Fitting a nanobody to an XRE family transcriptional regulator

A surface that mixes hydrophobic side chains with charged ones and exposed backbone sets a binder two tasks: to bury the nonpolar parts, and to leave no polar group stranded without a partner. The site on this XRE family transcriptional regulator is such a surface, with leucine, isoleucine, valine and tyrosine lying among lysine and arginine on helices and their adjoining loops.

Target sequence: MDKDLAHRNILSRFYQALDDLIAKKIIRGVNTYCRLYGIDRRNLTKQREDLSRSIFDVSWLVPLVSVYNISATWLLTGTGEMYT

Starting nanobody: QVQLVESGGGVVQPGRSLRLSCAASGSVSSIGLMGWYRQAPGKQRELVASILVLVGSTNYADSVKGRFTISRDNSKNTMYLQMNSLKPEDTAVYYCYALLRGGRTYDDDGGGAYWGQGTQVTVSS

Computed backbone of the complex, before any changes:
């Protein structure tokens, strides 16, 4: 497994899902996600600017699955639908 | 439709403890996140603590870390906030809130949350 490619692809899907929640007005913005789930907004922004960085915390993915019905399979593999 | 009822507020001296409760009823199986906000006079409402219902992960405002503990009893659909080492700065109305899983649209004032009516906590010598 190419660890760098898997890392970048998972993060790309994380940001895609976050952007989709904002576009659908399910959450108000990135700051809302960070505040509710205890994520450092600067780190989230820095990680987005360079997906190859290792600033991200795997826990950033959890609310997408547990609250917003984003598919864990899709997040980790890119297969199936974005939403469950 | 979820109803939230807070209890446990009161007047206490600095350094003392209180425990808030929030009982949820209605469509409780659909709740994805529960938590506490507070609002002091003349201040904006701020998040105090939250808990992800499915996985049990918690989050706290920096101002309360190490002093407050959020927990939930799944069998009673009741969330708690244990508030230790209370300070005058903790004086506020405390609101229970809940977000349903898979929400589609936020309203302009709360991001699609259900809110309790609030319970007053006053820390005063």

All structures and outcomes here are computed, with designs compared by a score for the predicted interface, and nothing has been tested by experiment. Numbering runs sequentially along each chain and follows no antibody scheme.

In the starting model, binder L33 in CDR1 and L52 in CDR2 rest on target Y37, and framework L47 on target L36. Also from CDR2, L54 and V55 meet target S66 and V62 respectively, S50 hydrogen bonds to the backbone of target L36, and N59 to that of target R35 and L36. In CDR3, R101 lies against target V67, G102 makes a backbone hydrogen bond with that same residue, and Y106 covers target K25, I27 and R28. Each variant is an edited copy of the parent, meaning the best nanobody so far.

R101Y greatly reduces predicted binding. The parent's CDR3 arginine leans on target V67, but with tyrosine there the nanobody cannot be placed reliably. A rigid ring may be a poor substitute for a flexible, charged chain, although there is no dependable structure to check this against.

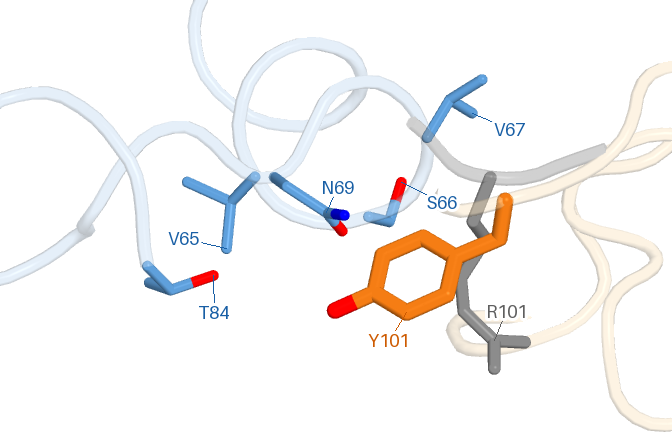
R101Y, with the variant laid onto the parent's pose, showing the old side chain in gray, the new one in orange, and target V65, S66, V67, N69 and T84 in blue. Throughout, dashed lines are the polar contacts of just the one model drawn; some don't hold up in repeat predictions, and the text doesn't count them.

G103T is inferior by the score. This CDR3 glycine only grazes target I26, and threonine adds just a glancing contact with target Y68. Meanwhile binder N59 loses both hydrogen bonds to the target backbone and its packing on target Y37. A branched residue may alter the loop enough to shift the whole binder.

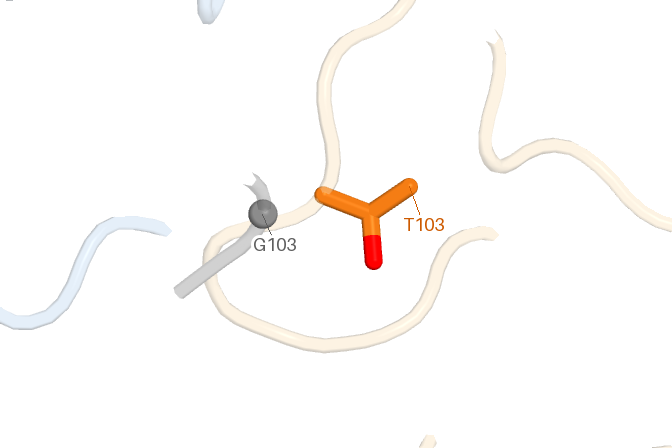
G103T, with no target residue near enough to be drawn.

Together, L33I and L54S reduce predicted binding. Isoleucine still meets target Y37, but the small serine hardly reaches target S66, where leucine packs in the parent. Binder V55 also leaves target V62, and a new hydrogen bond from binder R101 to target N69 does not compensate. Thinner CDR2 packing is a plausible cause, though this variant cannot separate the edits.

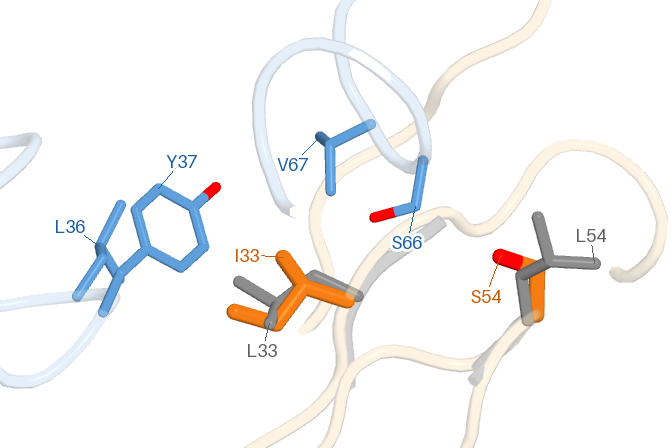
L33I and L54S beside target L36, Y37, S66 and V67.

The variant with L52T and R104F is far inferior by the score. In the parent, L52 sits on target Y37, while R104 in CDR3 brushes target K24, K25 and I26. The variant has no trustworthy pose, so the damage could come from shrinking a hydrophobic contact, from replacing arginine with a ring, or from both.

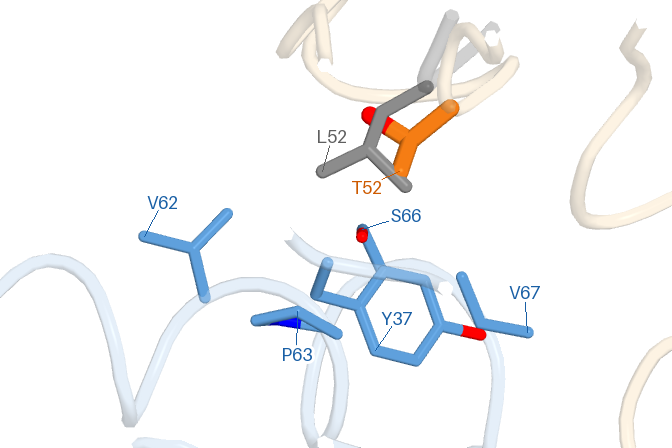
L52T with target Y37, V62, P63, S66 and V67.

L33M leaves predicted binding essentially unchanged. Methionine settles on target L36 instead of Y37, and binder L52 picks up target P63. This looks like an even trade of nonpolar contacts, and the parent keeps its leucine.

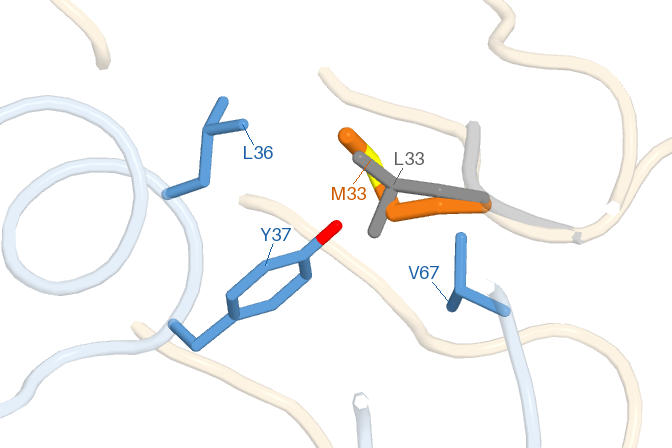
L33M next to target L36, Y37 and V67.

With T105S in CDR3, predicted binding is reduced. Threonine only skims target I26, whereas serine makes a backbone hydrogen bond with it and another hydrogen bond to target Y68. These gains do not explain the outcome, but they show that extra hydrogen bonds need not make a better design.

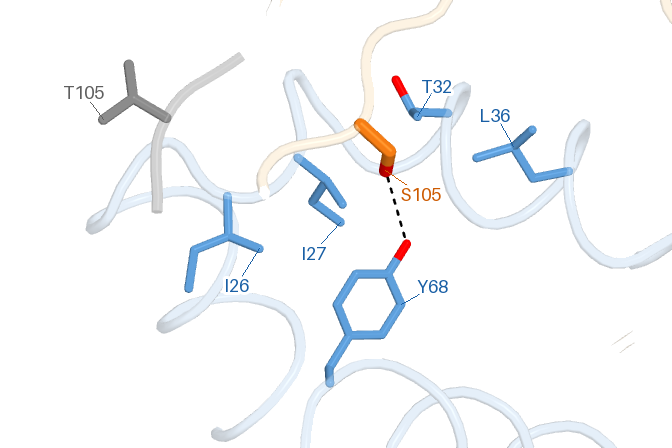
T105S, with the parent laid onto the new pose, among target I26, I27, T32, L36 and Y68.

Combining G102T with Y106R sharply reduces predicted binding. Both edits alter CDR3 contacts, the glycine's backbone bond to target V67 and the tyrosine's packing on target K25, I27 and R28, and no convincing complex emerges. Threonine may strain a conformation open to glycine, or arginine may be repelled by its basic neighbours on the target.

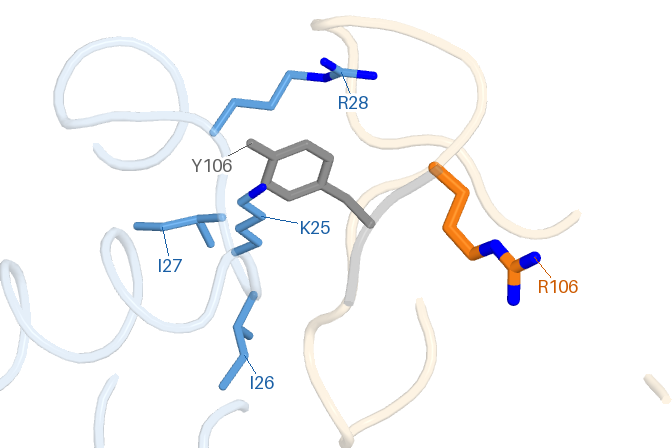
Y106R with target K25, I26, I27 and R28.

The pair L52I and L100S is superior by the score. Where leucine 52 packs only against target Y37, isoleucine reaches target Y37, P63 and V67. In CDR3, position 100 gives up a faint touch on target V67. Binder L33 and T105 both gain packing on target L36, while V55 loses target V62. The branching of isoleucine plausibly suits this hydrophobic patch, but neither edit can take the credit alone. Both pass into the new parent.

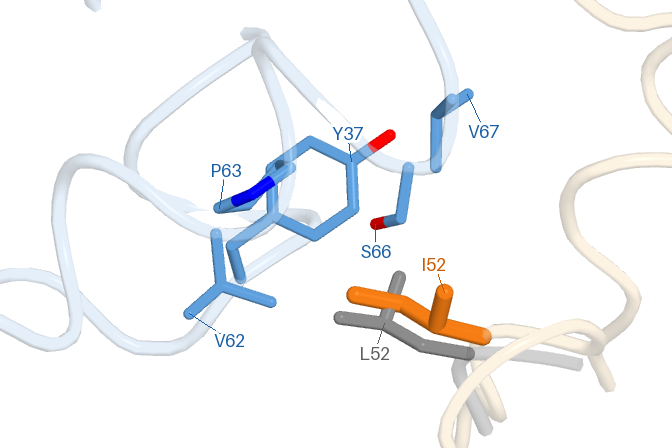
L52I with target Y37, V62, P63, S66 and V67.

R101N with Y106V gives a variant far inferior to this parent by the score. Asparagine, like arginine, stays at the fringe of target V67 and N69. Valine exchanges the tyrosine's broad packing for backbone hydrogen bonds with target I26 and R28. Alongside it, binder R104 loses its packing and hydrogen bond at target K25, and T105 loses the backbone bond it makes to target I26 in the parent. CDR3 seems to meet the target loop in a different, poorer arrangement.

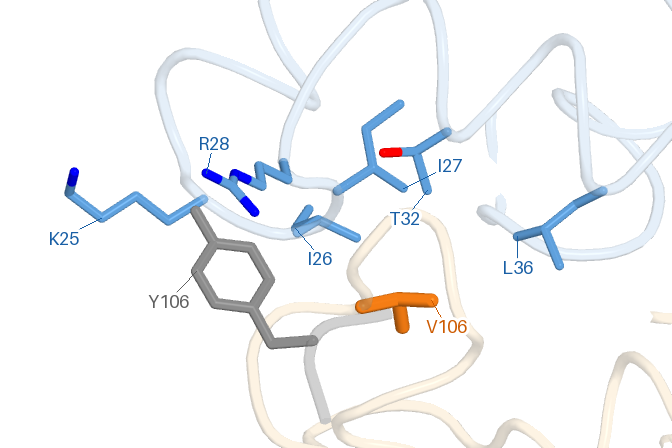
Y106V beside target K25, I26, I27, R28, T32 and L36.

Predicted binding falls steeply with I52Y. Isoleucine fits against target Y37, P63 and V67, and the tyrosine variant finds no reliable placement. The likeliest reading is that this space is too small for the ring.

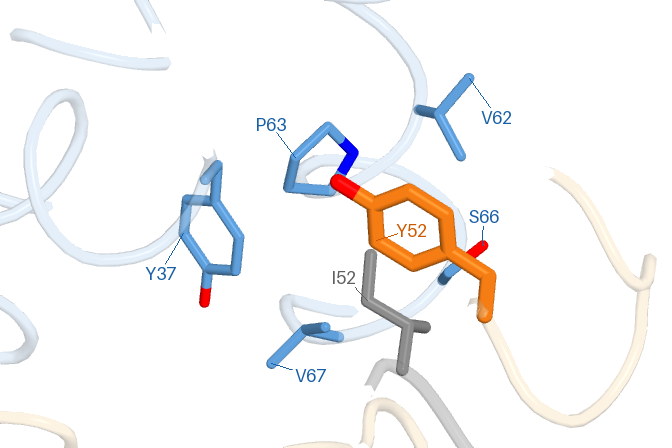
I52Y with target Y37, V62, P63, S66 and V67.

T105V improves predicted binding and is carried forward. Valine keeps the threonine's backbone bond to target I26 and its packing on target T32, L36 and Y68. The two side chains have almost the same shape, so the gain probably comes from putting a methyl in place of a hydroxyl in largely nonpolar surroundings. That also fits the earlier setback with serine, which has no methyl. Elsewhere, binder N59 gains contact with target L36, and R104 loses its hydrogen bond to target K25.

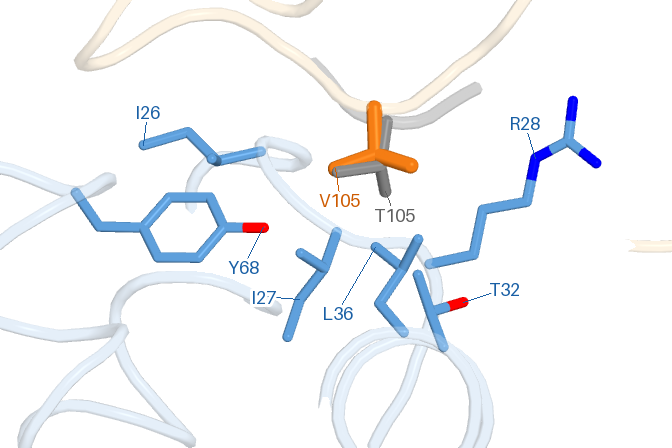
T105V among target I26, I27, R28, T32, L36 and Y68.

By the score, R101H is far inferior. Arginine now only brushes target S66, V67 and N69, while histidine hydrogen bonds to the backbone of target S66. Binder Y106 adds a bond to the backbone of target K25, and N59 loses its packing on target L36. The contacts hardly account for so large a drop, yet every variant that replaces this arginine fares badly.

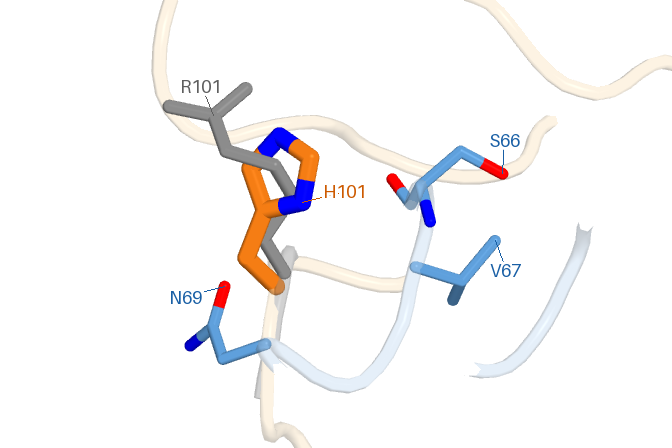
R101H next to target S66, V67 and N69.

Y106E makes no appreciable difference to predicted binding, and is not kept. In this parent the tyrosine packs only on target R28, and glutamate makes no lasting contact. The ring appears dispensable here, or perhaps attraction to the target's nearby basic residues offsets its loss.

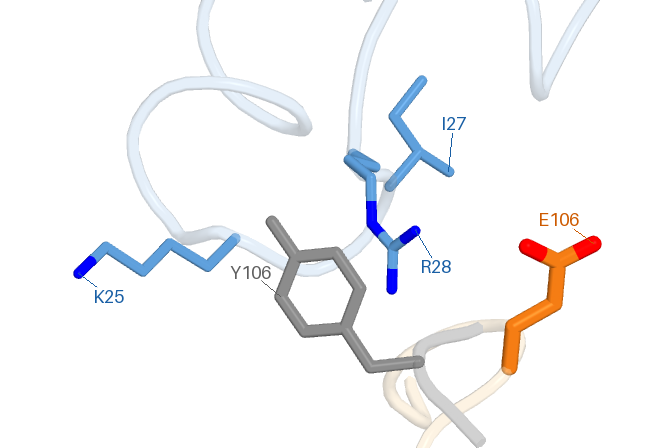
Y106E with target K25, I27 and R28.

S50H strongly reduces predicted binding. Serine's hydrogen bond to the backbone of target L36 gives way to histidine packing against that residue. Binder L33 and L47 both lose target L36, and L99 in CDR3 loses target Y68. The larger side chain seems to prop the two surfaces apart.

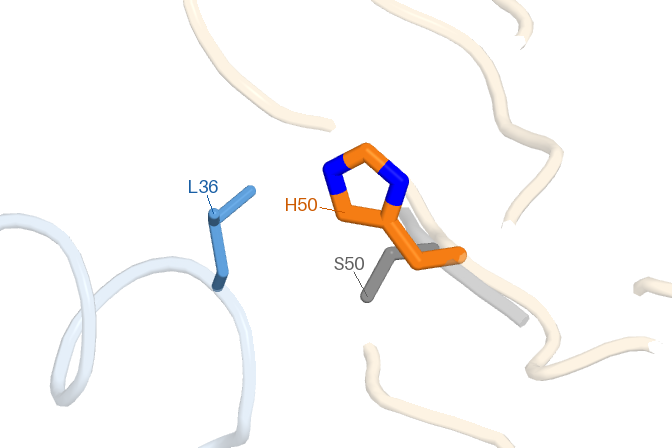
S50H beside target L36.

A113S is superior by the score and joins the parent. Neither alanine nor serine at this CDR3 position keeps steady contact with the target, so the contacts offer no explanation. An effect on the loop's own conformation is possible, but that is conjecture.

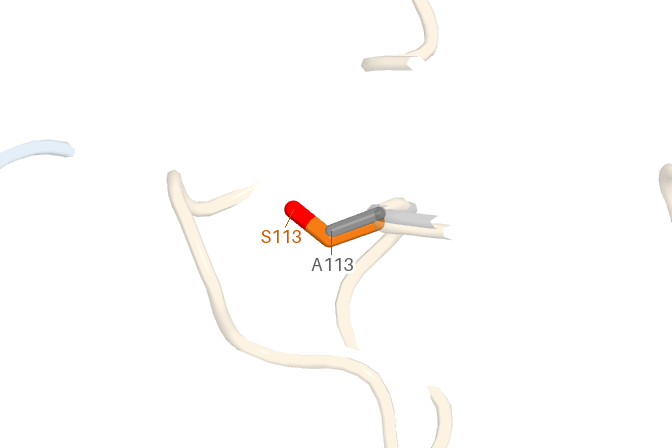
A113S, with no target residue near enough to be drawn.

V105M reduces predicted binding. Methionine retains the backbone bond to target I26 and the packing on target I27, T32 and L36, but misses target Y68. Binder N59 loses its hydrogen bond to target L36, although it gains contact with target G38, as binder Y106 does with target K25. Hydrophobicity alone seems insufficient here, and the compact shape of valine probably matters too.

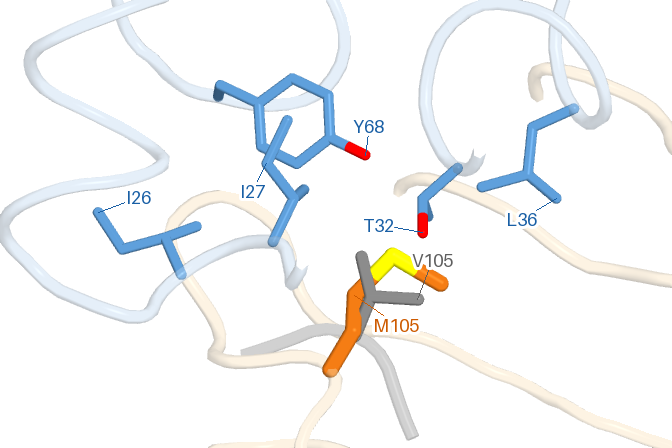
V105M among target I26, I27, T32, L36 and Y68.

Made on its own, L33I is inferior by the score. Leucine in this parent spans target L36, Y37 and V67, and isoleucine holds only the latter two. Moving the branch closer to the backbone apparently costs the reach to target L36, which the longer methionine managed in an earlier parent.

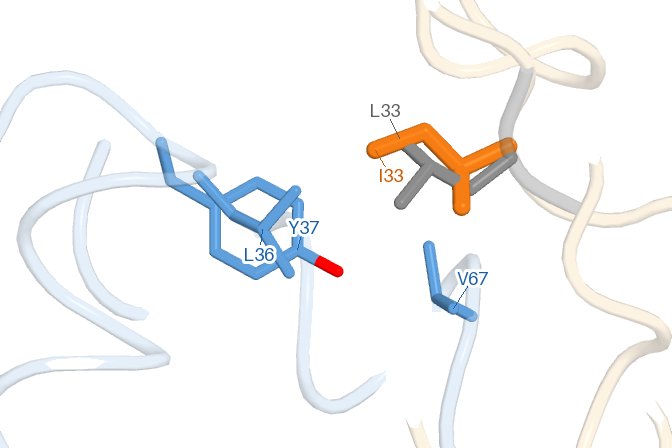
L33I next to target L36, Y37 and V67.

In the current parent, G103T greatly reduces predicted binding. Glycine lightly touches target I26 and Y68, and threonine only the former. The larger changes again lie elsewhere: binder V105 comes away from target L36 and Y68, and N59 loses its bond to the backbone of target L36, though binder R101 gains packing on target V67. Both tests of this edit suggest that glycine lets CDR3 take a shape on which other contacts depend.

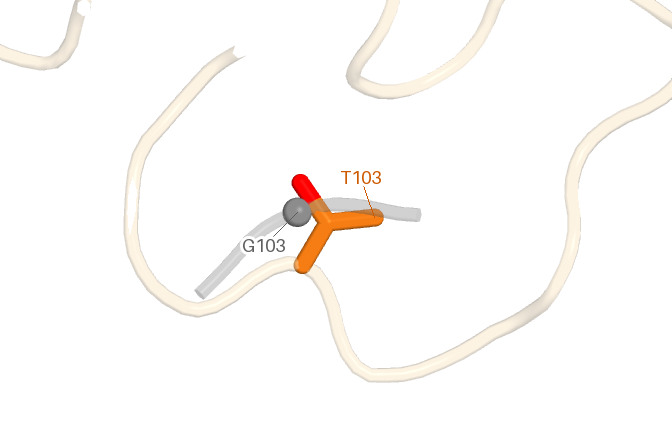
G103T in the current parent, with no target residue within drawing range.

The best design overall carries L52I, L100S, T105V and A113S. It is far superior to the starting nanobody by the score, and its interface is predicted with confidence.

Final nanobody: QVQLVESGGGVVQPGRSLRLSCAASGSVSSIGLMGWYRQAPGKQRELVASIIVLVGSTNYADSVKGRFTISRDNSKNTMYLQMNSLKPEDTAVYYCYALSRGGRVYDDDGGGSYWGQGTQVTVSS

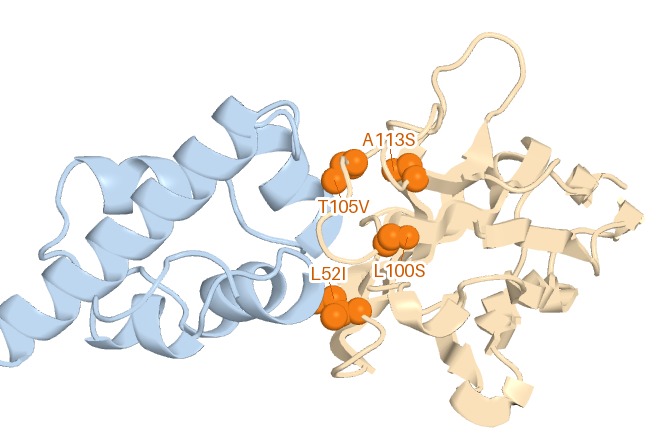
The whole final complex, with the target in pale blue, the binder in pale orange, and side chains that differ from the start as orange spheres.

For this target, the predictions favor aliphatic side chains of closely matched shape. On the binder, that means leucine at 33 across target L36, Y37 and V67, isoleucine at 52 against target Y37, P63 and V67 (though it was introduced together with L100S), and valine at 105 against target I27, T32, L36 and Y68. Binder L47, L54, L99 and R104 extend the packing. The hydrogen bonds go to the target's backbone, from a small serine at binder position 50, from N59, and from the main chain of G102 and V105. The predictions also favor glycine at 103, arginine at 101 and serine at 113, despite their scant direct contact, while position 106 tolerates glutamate. They disfavor bulky rings at 50 and 52, isoleucine at 33, a polar or long side chain at 105, threonine at 103, and new hydrogen bonds gained at the cost of existing packing.